Design review of a nanobody against a GntR family regulator

The target was a GntR family transcriptional regulator from Deinococci. The site was a mostly helical surface, edged by loops, that mixed exposed hydrophobic side chains with charged ones.

Target sequence: MISKGPALRDQVYSHIRDRIVSGTLEPGRVIVEVELAAELNVSRTPVSNALVMLKERGLLEDDGGKLKVPILKLEDVINLYWCRMAHDGLASRLAAERIGAKDLKQLETYLRAWETPEREDDLSALWVSDLNFHHLIYRVAGNRHLLRFSELTTELVSVYRRNTIRRMTDPTSGTNRSRNDVRAEHEAIYEAIASRNPDAAEEAARFHIRMVIQHLEQADLVIQPEQVGL

Starting nanobody: QVQLVESGGGLVQAGGSLRLSCAASGRTFSDYPMGWFRQAPGKERDIVAAISDSGRVTYYADSVKGRFTISRDNAKNTVYLQMNSLKPEDTAVYYCNALLRGGYGRKSENSWGQGTQVTVSS

This is the structural model for those sequences.
């Protein structure tokens, strides 16, 4: 007999996932089932079931009998970007074949966010525009399975970005990668898509992610687990 | 084992030009993006330029944009760095390498060659 209650569990799952992905539940944060149930005004059962689902997706990990938001190591982030390199390449190829004029204009709008002056608020807007730029490419690609894979990869990268990309967003940290470098890489992807060149779009997208990996390896962006505050 | 051999370095006056070459023995580069790196005295080894596997897309560090040009000849299994308008701050040992890292393989193929010395006098 199948138990009732999947809609409530799914609502709890999405709520907690969104807090993990947004960073409201920070890396290393201990998740206490009873506190979540009280906060959400639900029984423990749908919360327990949602936490199991989150653990199975890698968005929570069991550490010494406590559920925690994972703290990412540099190697894990690099491996996630290797996965993203393959997916972004294919998505950009398909987008070059399929993008319409309205979506191309929106893609340009996300690209232009890189032209604003650097400030704390600007850095957050840049991350949102970066995510929206790539997500639009996946939507235009029109492969629902590819979109699903990209959403999981993006969720995992978003969970870990506070720990590993802090130095990428701090222009004084000694990294050799600037806003202009990132904009030029995104512009190469945009121009290949705009010119309807699938081979160039795939190559530009793969190269962009390869440069992300290169600069992660060169920069001291790893934050030791004991250095991450709750 | 792949060997990477950098050549074309030397002593040149400021404003001069050099062309560096990077050749591999025993393996084709056509499937890999490639990079030129440099290590100045007292500094870390930093990427200078990169080129995609077919050569369609390039990257340049800000310090060399407009002066350096990376290119490749996949038929000759060779990557080049044309360096124009050289400045004393371009003085370094220059290295090439593949921008390849196997996913779960744990080891990158970052086998560095001896490099080639570039010295720019004023």
């Amino acid at each position: 007999m199948i138990s009732k209650g999947p809609a409530l569990r799914d609502q709890v799952y999405s709520h907690i996932r969104d807090r993990i992905v947004s960073g409201t539940l920070e890396p290393g944060r201990v998740i206490v089932e009873v506190e979540l149930a009280a906060e959400l005004n639900v029984s423990r059962t749908p919360v327990s079931n949602a936490l199991v689902m989150l653990k199975e997706r890698g968005l929570l990990e069991d550490d010494g009998g406590k559920l925690k938001v994972p703290i990412l190591k540099l190697e894990d982030v690099i491996n996630l970007y290797w996965c993203r390199m393959a997916h972004d390449g294919l998505a950009s190829r398909l987008a070059a074949e399929r993008i319409g004029a309205k979506d191309l204009k929106q893609l340009e709008t996300y690209l232009r966010a890189w032209e604003t002056p650097e400030r704390e608020d600007d850095l957050s807007a840049l991350w949102v525009s970066d995510l929206n730029f790539h997500h639009l490419i996946y939507r235009v690609a029109g492969n629902r399975h590819l979109l699903r894979f990209s959403e999981l990869t993006t969720e995992l990268v978003s969970v870990y970005r506070r720990n590993t990309i802090r130095r990428m967003t701090d222009p004084t940290s000694g990294t050799n990668r600037s806003r202009n470098d990132v904009r030029a890489e995104h512009e190469a992807i945009y121009e290949a898509i705009a010119s309807r060149n699938p081979d160039a779009a795939e190559e530009a997208a793969r190269f962009h992610i390869r440069m992300v990996i290169q600069h992660l390896e060169q920069a001291d962006l790893v934050i030791q687990p004991e250095q991450v505050g709750l | 084992q792949v060997q990477l051999v950098e050549s074309g370095g030397g002593l040149v006056q400021a404003g001069g030009s050099l062309r560096l070459s990077c050749a591999a023995s025993g393996r084709t580069f056509s499937d890999y993006p490639m990079g030129w790196f440099r290590q100045a005295p007292g500094k870390e080894r930093d990427i200078v330029a990169a080129i995609s596997d077919s050569g369609r897309v390039t990257y340049y560090a800000d310090s060399v944009k407009g002066r350096f040009t990376i290119s490749r000849d996949n038929a000759k299994n060779t990557v080049y760095l044309q360096m124009n308008s050289l400045k004393p701050e371009d003085t370094a040992v220059y290295y090439c390498n593949a921008l390849l890292r196997g996913g779960y393989g744990r080891k990158s193929e970052n086998s560095w060659g001896q490099g080639t010395q570039v010295t720019v006098s004023s």

All structures and binding outcomes here were computed predictions, and none was measured in an experiment. Residues are numbered sequentially along each chain, not by an antibody scheme.

At the start, the binder's CDR2 loop lay across target Glu203, Phe207 and Met211, while its CDR3 reached target Asn79, Trp82 and Arg210. Each trial made substitutions in the best binder so far, the incumbent, and was compared with it.

Trial 1. Asp53Asn, Leu100Phe and Tyr104Phe replaced an aspartate near the like charge of target Glu203, a leucine grazing target Trp82 and Arg210, and a tyrosine resting on target Asn79. With these in place, the binder was predicted to underperform the incumbent. No reliable pose emerged, so the contacts could not explain the loss.

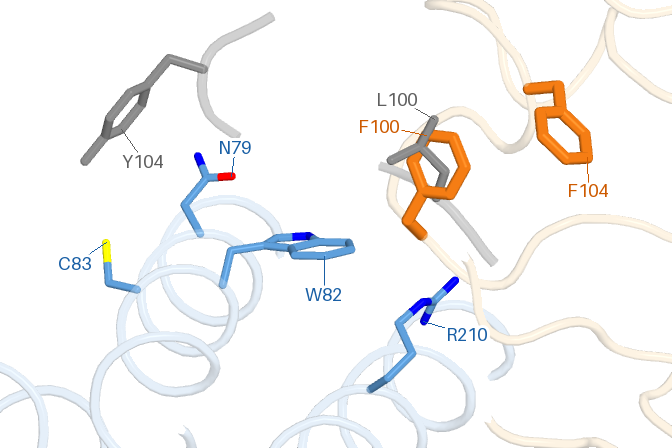
Leu100Phe and Tyr104Phe near target Asn79, Trp82 and Arg210, with old side chains gray, new ones orange and target residues blue. These views use one predicted model apiece and draw its polar contacts as dashes; the text goes by what most predictions agree on, which may be fewer bonds.

Trial 2. The substitutions were Ile51Phe, Ser54Asn and Arg56Phe. Ile51 had brushed target Phe207, while Ser54 hydrogen-bonded to target Glu203 and Arg56 formed a salt bridge with it. The predicted hold on the target was far looser. The variant could not be placed with confidence, but disturbing two partners of one carboxylate was a plausible cause.

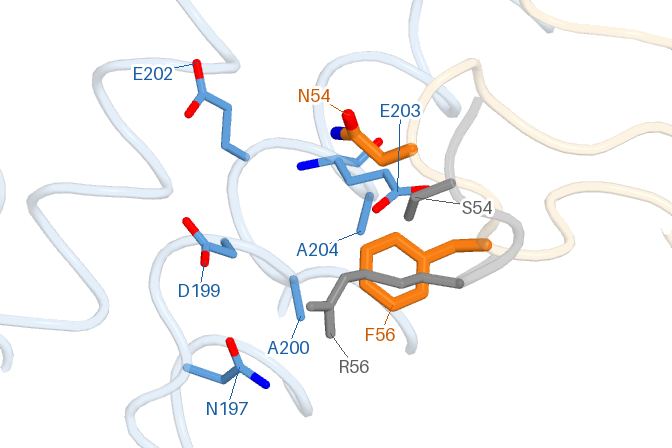
Arg56Phe and Ser54Asn, overlaid on the earlier pose, near target Ala200 and Glu203.

Trial 3. Ala50Ile and Tyr59Leu accompanied Asp53Asn, beside target Glu203. Ala50 and Tyr59 had both lain against target Phe207 and Met211, and the tyrosine also hydrogen-bonded to the backbone of target Asn176. The variant was modelled as a severely compromised binder. Its placement was uncertain, though isoleucine may have crowded the hydrophobic patch while leucine covered less of it than a ring.

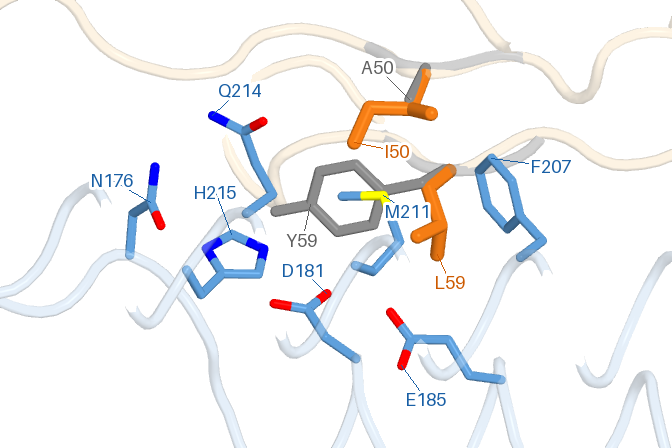
Tyr59Leu and Ala50Ile, overlaid on the earlier pose, near target Asn176, Phe207 and Met211.

Trial 4. Pro33Val, Asp53Ser and Ser108Gly changed a proline just reaching target Arg210, the aspartate near target Glu203, and a serine without a steady partner. Adding them was expected to make binding much weaker. There was no dependable pose, and the cause remained unclear.

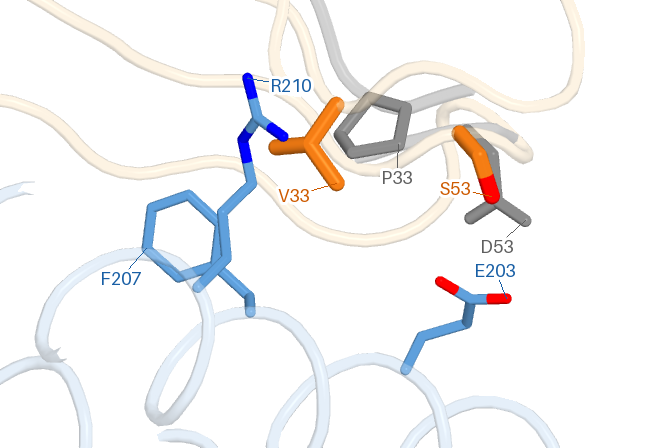
Asp53Ser and Pro33Val near target Glu203, Phe207 and Arg210.

Trial 5. Ser54Thr, Val57Tyr and Leu99Pro came next. Ser54 had hydrogen-bonded to target Glu203, Val57 had sat against target Ala188, Ala204 and Phe207, and the Leu99 backbone had bonded to target Arg210. With these in place, the binder was predicted to outbind the incumbent by a wide margin, and all three were carried forward. Thr54 kept the hydrogen bonds and added packing against Glu203. Tyr57 kept the valine's contacts, reached Glu203 and hydrogen-bonded to the backbone of target Ala200. Pro99 exchanged Arg210 for target Trp82. Nearby, the binder's Gly55 gained a backbone bond to Glu203, and its Asp53 lost the unfavorable charge contact. A better-seated CDR2 was the likely reason, with the target's small alanines leaving room for a ring, although no substitution was tested alone.

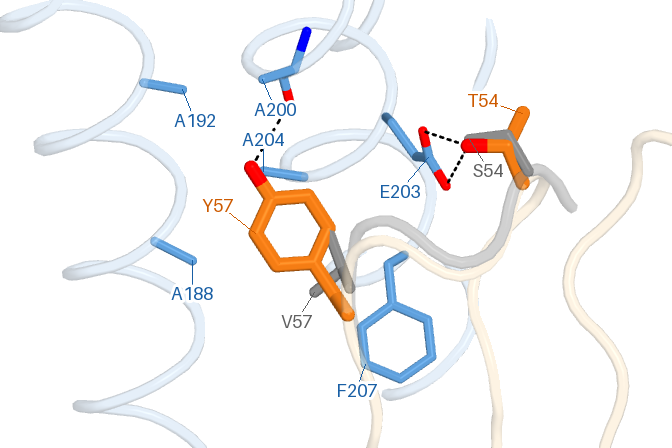
Val57Tyr and Ser54Thr near target Ala188, Ala200, Glu203 and Phe207.

Trial 6. Asp31Pro, Ser52Ala and Thr54Ile altered a residue grazing target Arg206 and two that hydrogen-bonded to target Glu203. The computed hold became far looser. No trustworthy pose resulted, but alanine and isoleucine lack hydroxyls, so the target's carboxylate was probably left short of donors.

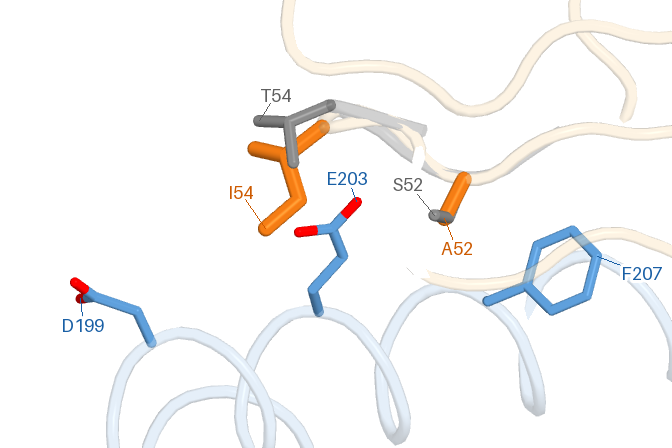
Ser52Ala and Thr54Ile, overlaid on the earlier pose, near target Glu203 and Phe207.

Trial 7. The substitutions were Pro33Val, Tyr59Phe and Arg106Phe. In the incumbent, Pro33 leaned on target Arg210, Tyr59 touched target Asp181, Phe207 and Met211, and Arg106 formed a salt bridge with target Asp220. The variant was modelled as an improved binder and became the incumbent. Val33 added contact with target Phe207, Phe59 added target Asn176 and Arg177, and Phe106 traded the salt bridge for target Leu74 and Ile78. The backbone of binder Ile47 also bonded to Asn176. Broader packing plausibly explained the joint gain. Val33 had also appeared in trial 4, so that loss may have reflected its companions or the earlier background.

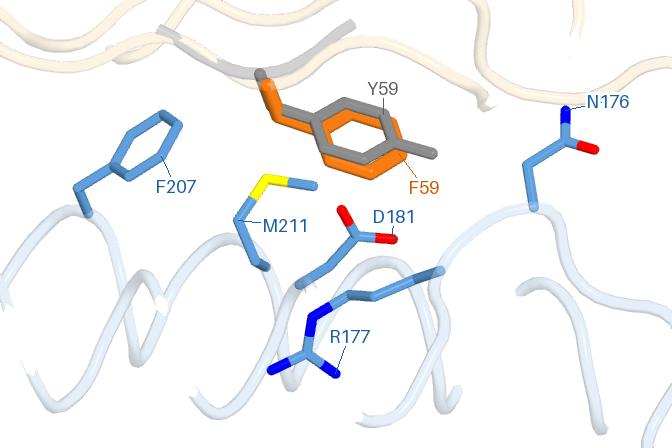
Tyr59Phe near target Asn176, Arg177, Asp181, Phe207 and Met211.

Trial 8. Leu100Glu, Phe106Arg and Ser108Gly replaced a leucine on target Trp82, the ring on target Leu74 and Ile78, and an unengaged serine. Adding them was expected to leave binding about the same, and the incumbent stayed. Glu100 and Gly108 made no lasting contact, and Arg106 only brushed target Glu75. These CDR3 hydrophobic contacts therefore seemed dispensable, which pointed to position 33 or 59 for the previous gain.

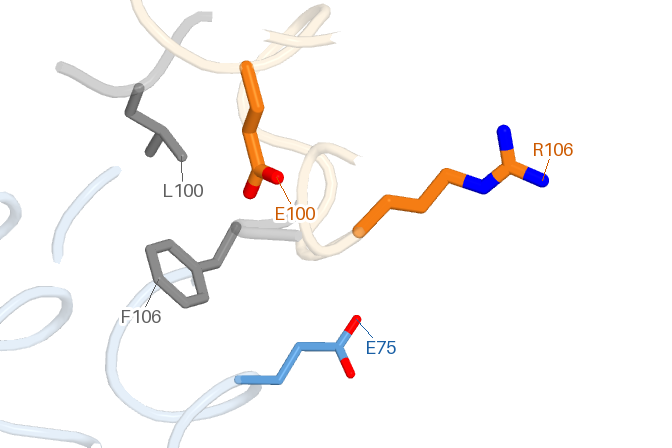
Phe106Arg and Leu100Glu with target Glu75, the old binder overlaid on the new pose.

Trial 9. Tyr57Asn, Leu100Pro and Ser108Glu changed the tyrosine among the target's alanines, the leucine on target Trp82, and the free serine. With these in place, the binder was predicted to fall short of the incumbent. Asn57 retained only target Ala204 and Phe207, losing the bond to Ala200. Pro100 scarcely reached Trp82, binder Tyr104 lost its packing there, and Glu108 found no partner. The shorter side chain at 57 probably mattered, though proline may also have distorted CDR3.

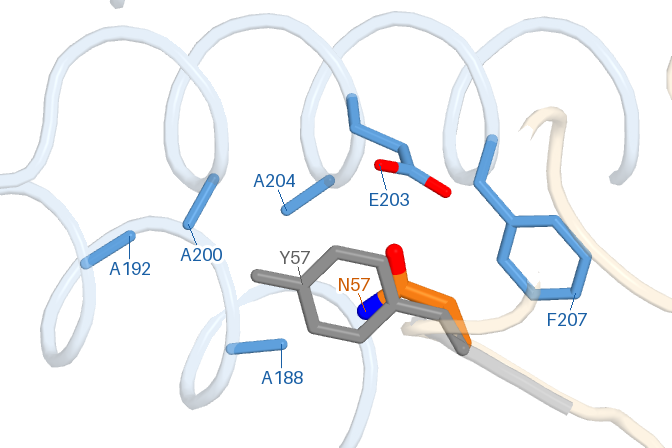
Tyr57Asn near target Ala188, Ala200, Ala204 and Phe207.

Trial 10. Tyr32Ala, Val33Arg and Tyr57Val were combined. Tyr32 had no steady contact, Val33 touched target Phe207 and Arg210, and Tyr57 spanned target Ala188 to Ala200 and Phe207. The predicted hold was much looser. The pose was unresolved, but placing arginine beside Arg210 and removing the ring at 57 were both plausible costs.

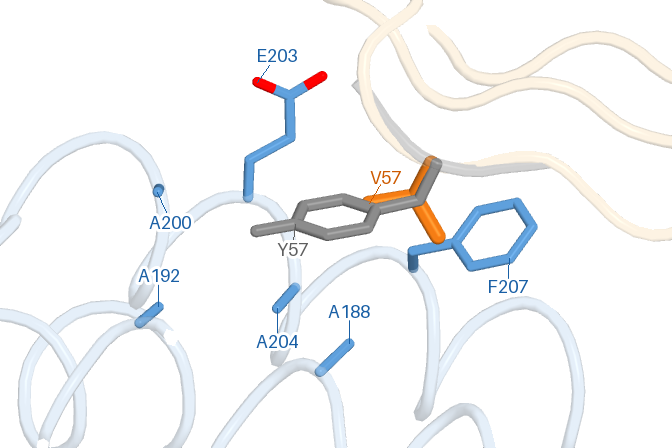
Tyr57Val, overlaid on the earlier pose, near target Ala188, Ala200 and Phe207.

Trial 11. The substitutions were Asp53Tyr, Phe59Gln and Pro99Lys. Asp53 by now had a backbone bond to target Glu203 and a salt bridge with target Arg206. Phe59 lay between the target's Asn176 loop and Met211, and Pro99 grazed target Arg210. The variant was modelled as a badly compromised binder. Without a reliable pose, the removal of the salt bridge and the polar amide on a hydrophobic patch remained only suspects.

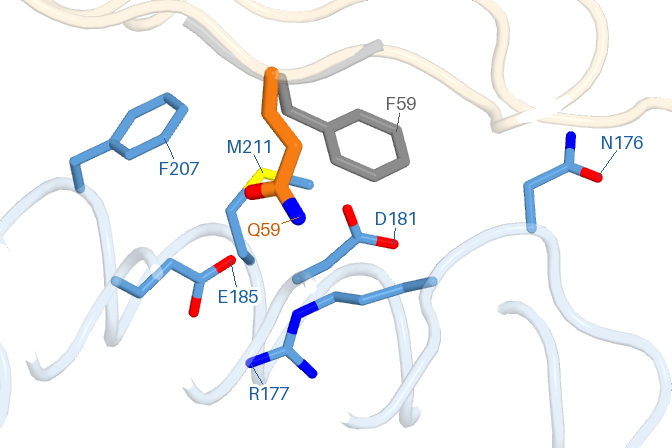
Phe59Gln, overlaid on the earlier pose, near target Asn176, Phe207 and Met211.

Trial 12. Arg56Ile, Tyr104Leu and Phe106Lys replaced the arginine paired with target Glu203, a tyrosine on target Trp82, and the ring on target Leu74 and Ile78. Adding them was expected to weaken binding greatly. Ile56 touched Glu203 without a salt bridge, Leu104 had no stable contact, and Lys106 skimmed target Glu75 and Asn79. Since Phe106 had seemed expendable in trial 8, losing Arg56 or Tyr104 was the likelier cause.

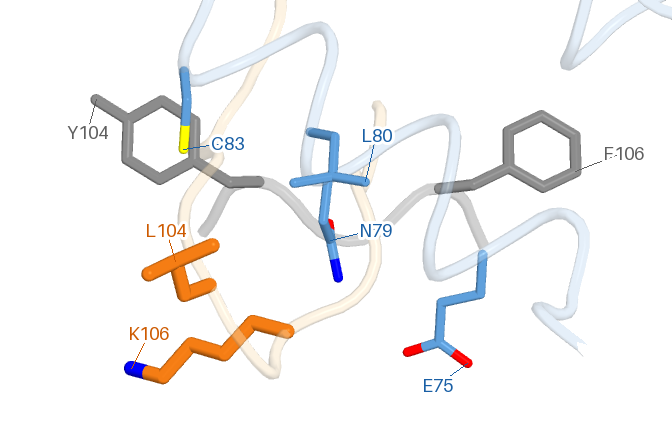
Phe106Lys and Tyr104Leu near target Glu75 and Asn79, the old binder overlaid on the new pose.

Trial 13. Arg56Glu, Tyr57Pro and Gly105Gln changed two residues contacting target Ala200 and Glu203, and a glycine with no regular partner. With these in place, the binder was predicted to fall far below the incumbent. It had no convincing pose. Glu56 would probably have repelled Glu203, while proline removed the aromatic ring and may have bent CDR2.

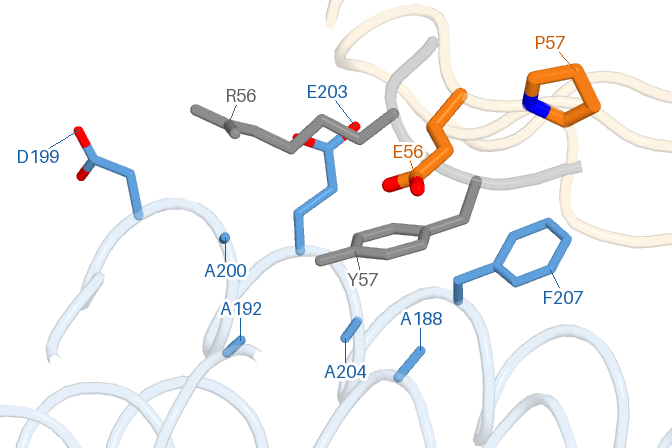
Tyr57Pro and Arg56Glu, overlaid on the earlier pose, near target Ala200, Glu203 and Phe207.

Trial 14. Tyr32Arg, Ser52Thr and Tyr57Phe altered an unengaged tyrosine, a serine bonded to target Glu203, and the tyrosine bonded to target Ala200. The computed hold was far looser. Arg32 stayed unengaged and Thr52 kept the serine's contacts, while Phe57 kept its packing but lost the hydrogen bond. Binder Asp31 and Asp53 lost backbone bonds to the target, Asp53 again met the like charge of Glu203, and binder Ala50 left target Met211. The missing hydroxyl or the added methyl may have shifted CDR2, though an indirect effect of Arg32 could not be excluded.

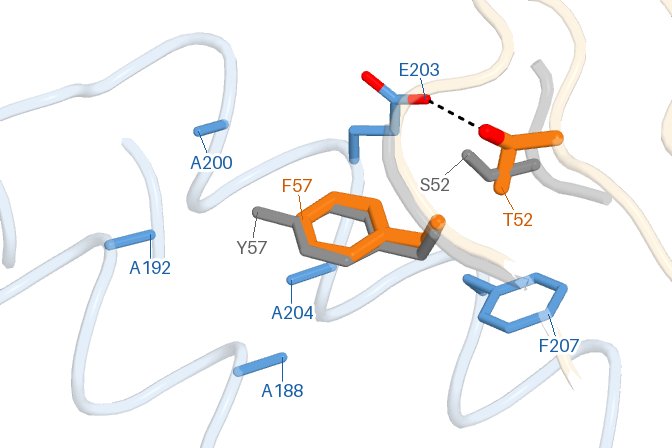
Tyr57Phe and Ser52Thr near target Ala200, Glu203 and Phe207.

Trial 15. Tyr57Val, Phe59Tyr and Leu100Lys restored two starting residues on target Phe207 and replaced the leucine on target Trp82. The variant was modelled as a much poorer binder. Val57 reached only target Ala204 and Phe207, Tyr59 lacked the contacts with target Asn176 and Arg177, and Lys100 hardly met Trp82. Binder Ile47 lost its bond to Asn176, and binder Tyr104 left Trp82. Undoing the CDR2 contacts gained earlier was the likeliest explanation.

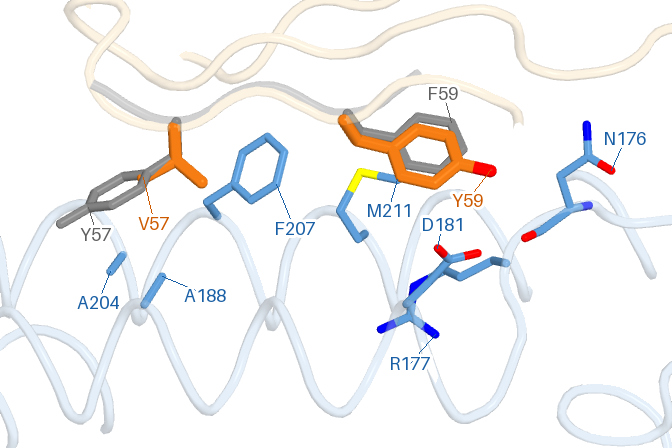
Phe59Tyr and Tyr57Val near target Asn176, Ala204, Phe207 and Met211.

The best design was that of trial 7, predicted to bind far better than the start and modelled with a confident interface. It carried Pro33Val, Ser54Thr, Val57Tyr, Tyr59Phe, Leu99Pro and Arg106Phe.

Final nanobody: QVQLVESGGGLVQAGGSLRLSCAASGRTFSDYVMGWFRQAPGKERDIVAAISDTGRYTFYADSVKGRFTISRDNAKNTVYLQMNSLKPEDTAVYYCNAPLRGGYGFKSENSWGQGTQVTVSS

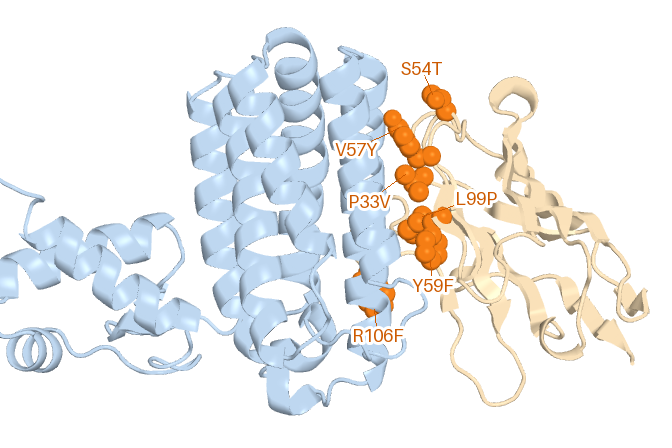
The final complex, with the target pale blue, the binder pale orange and side chains that differ from the start as orange spheres.

The predictions favored an interface carried by CDR2, although grouped substitutions left each preference an inference. Around target Glu203, they favored small hydroxyl side chains and a positive charge, supplied by binder Ser52, Thr54 and Arg56, with binder Asp53 pairing with target Arg206. At binder position 57 they favored tyrosine, whose ring covered the target's alanines and whose hydroxyl could reach the Ala200 backbone. The patch at target Phe207 and Met211 suited nonpolar binder residues: valine at 33, a small alanine at 50 and phenylalanine at 59.

In CDR3, positions 100 and 106 accepted charged residues in one combination, whereas losing the Tyr104 contact with target Trp82 accompanied weaker predicted binding. The predictions argued against stripping donors from around Glu203, placing like charges beside target Glu203 or Arg210, removing the ring at binder position 59, or replacing binder Tyr57, even with phenylalanine.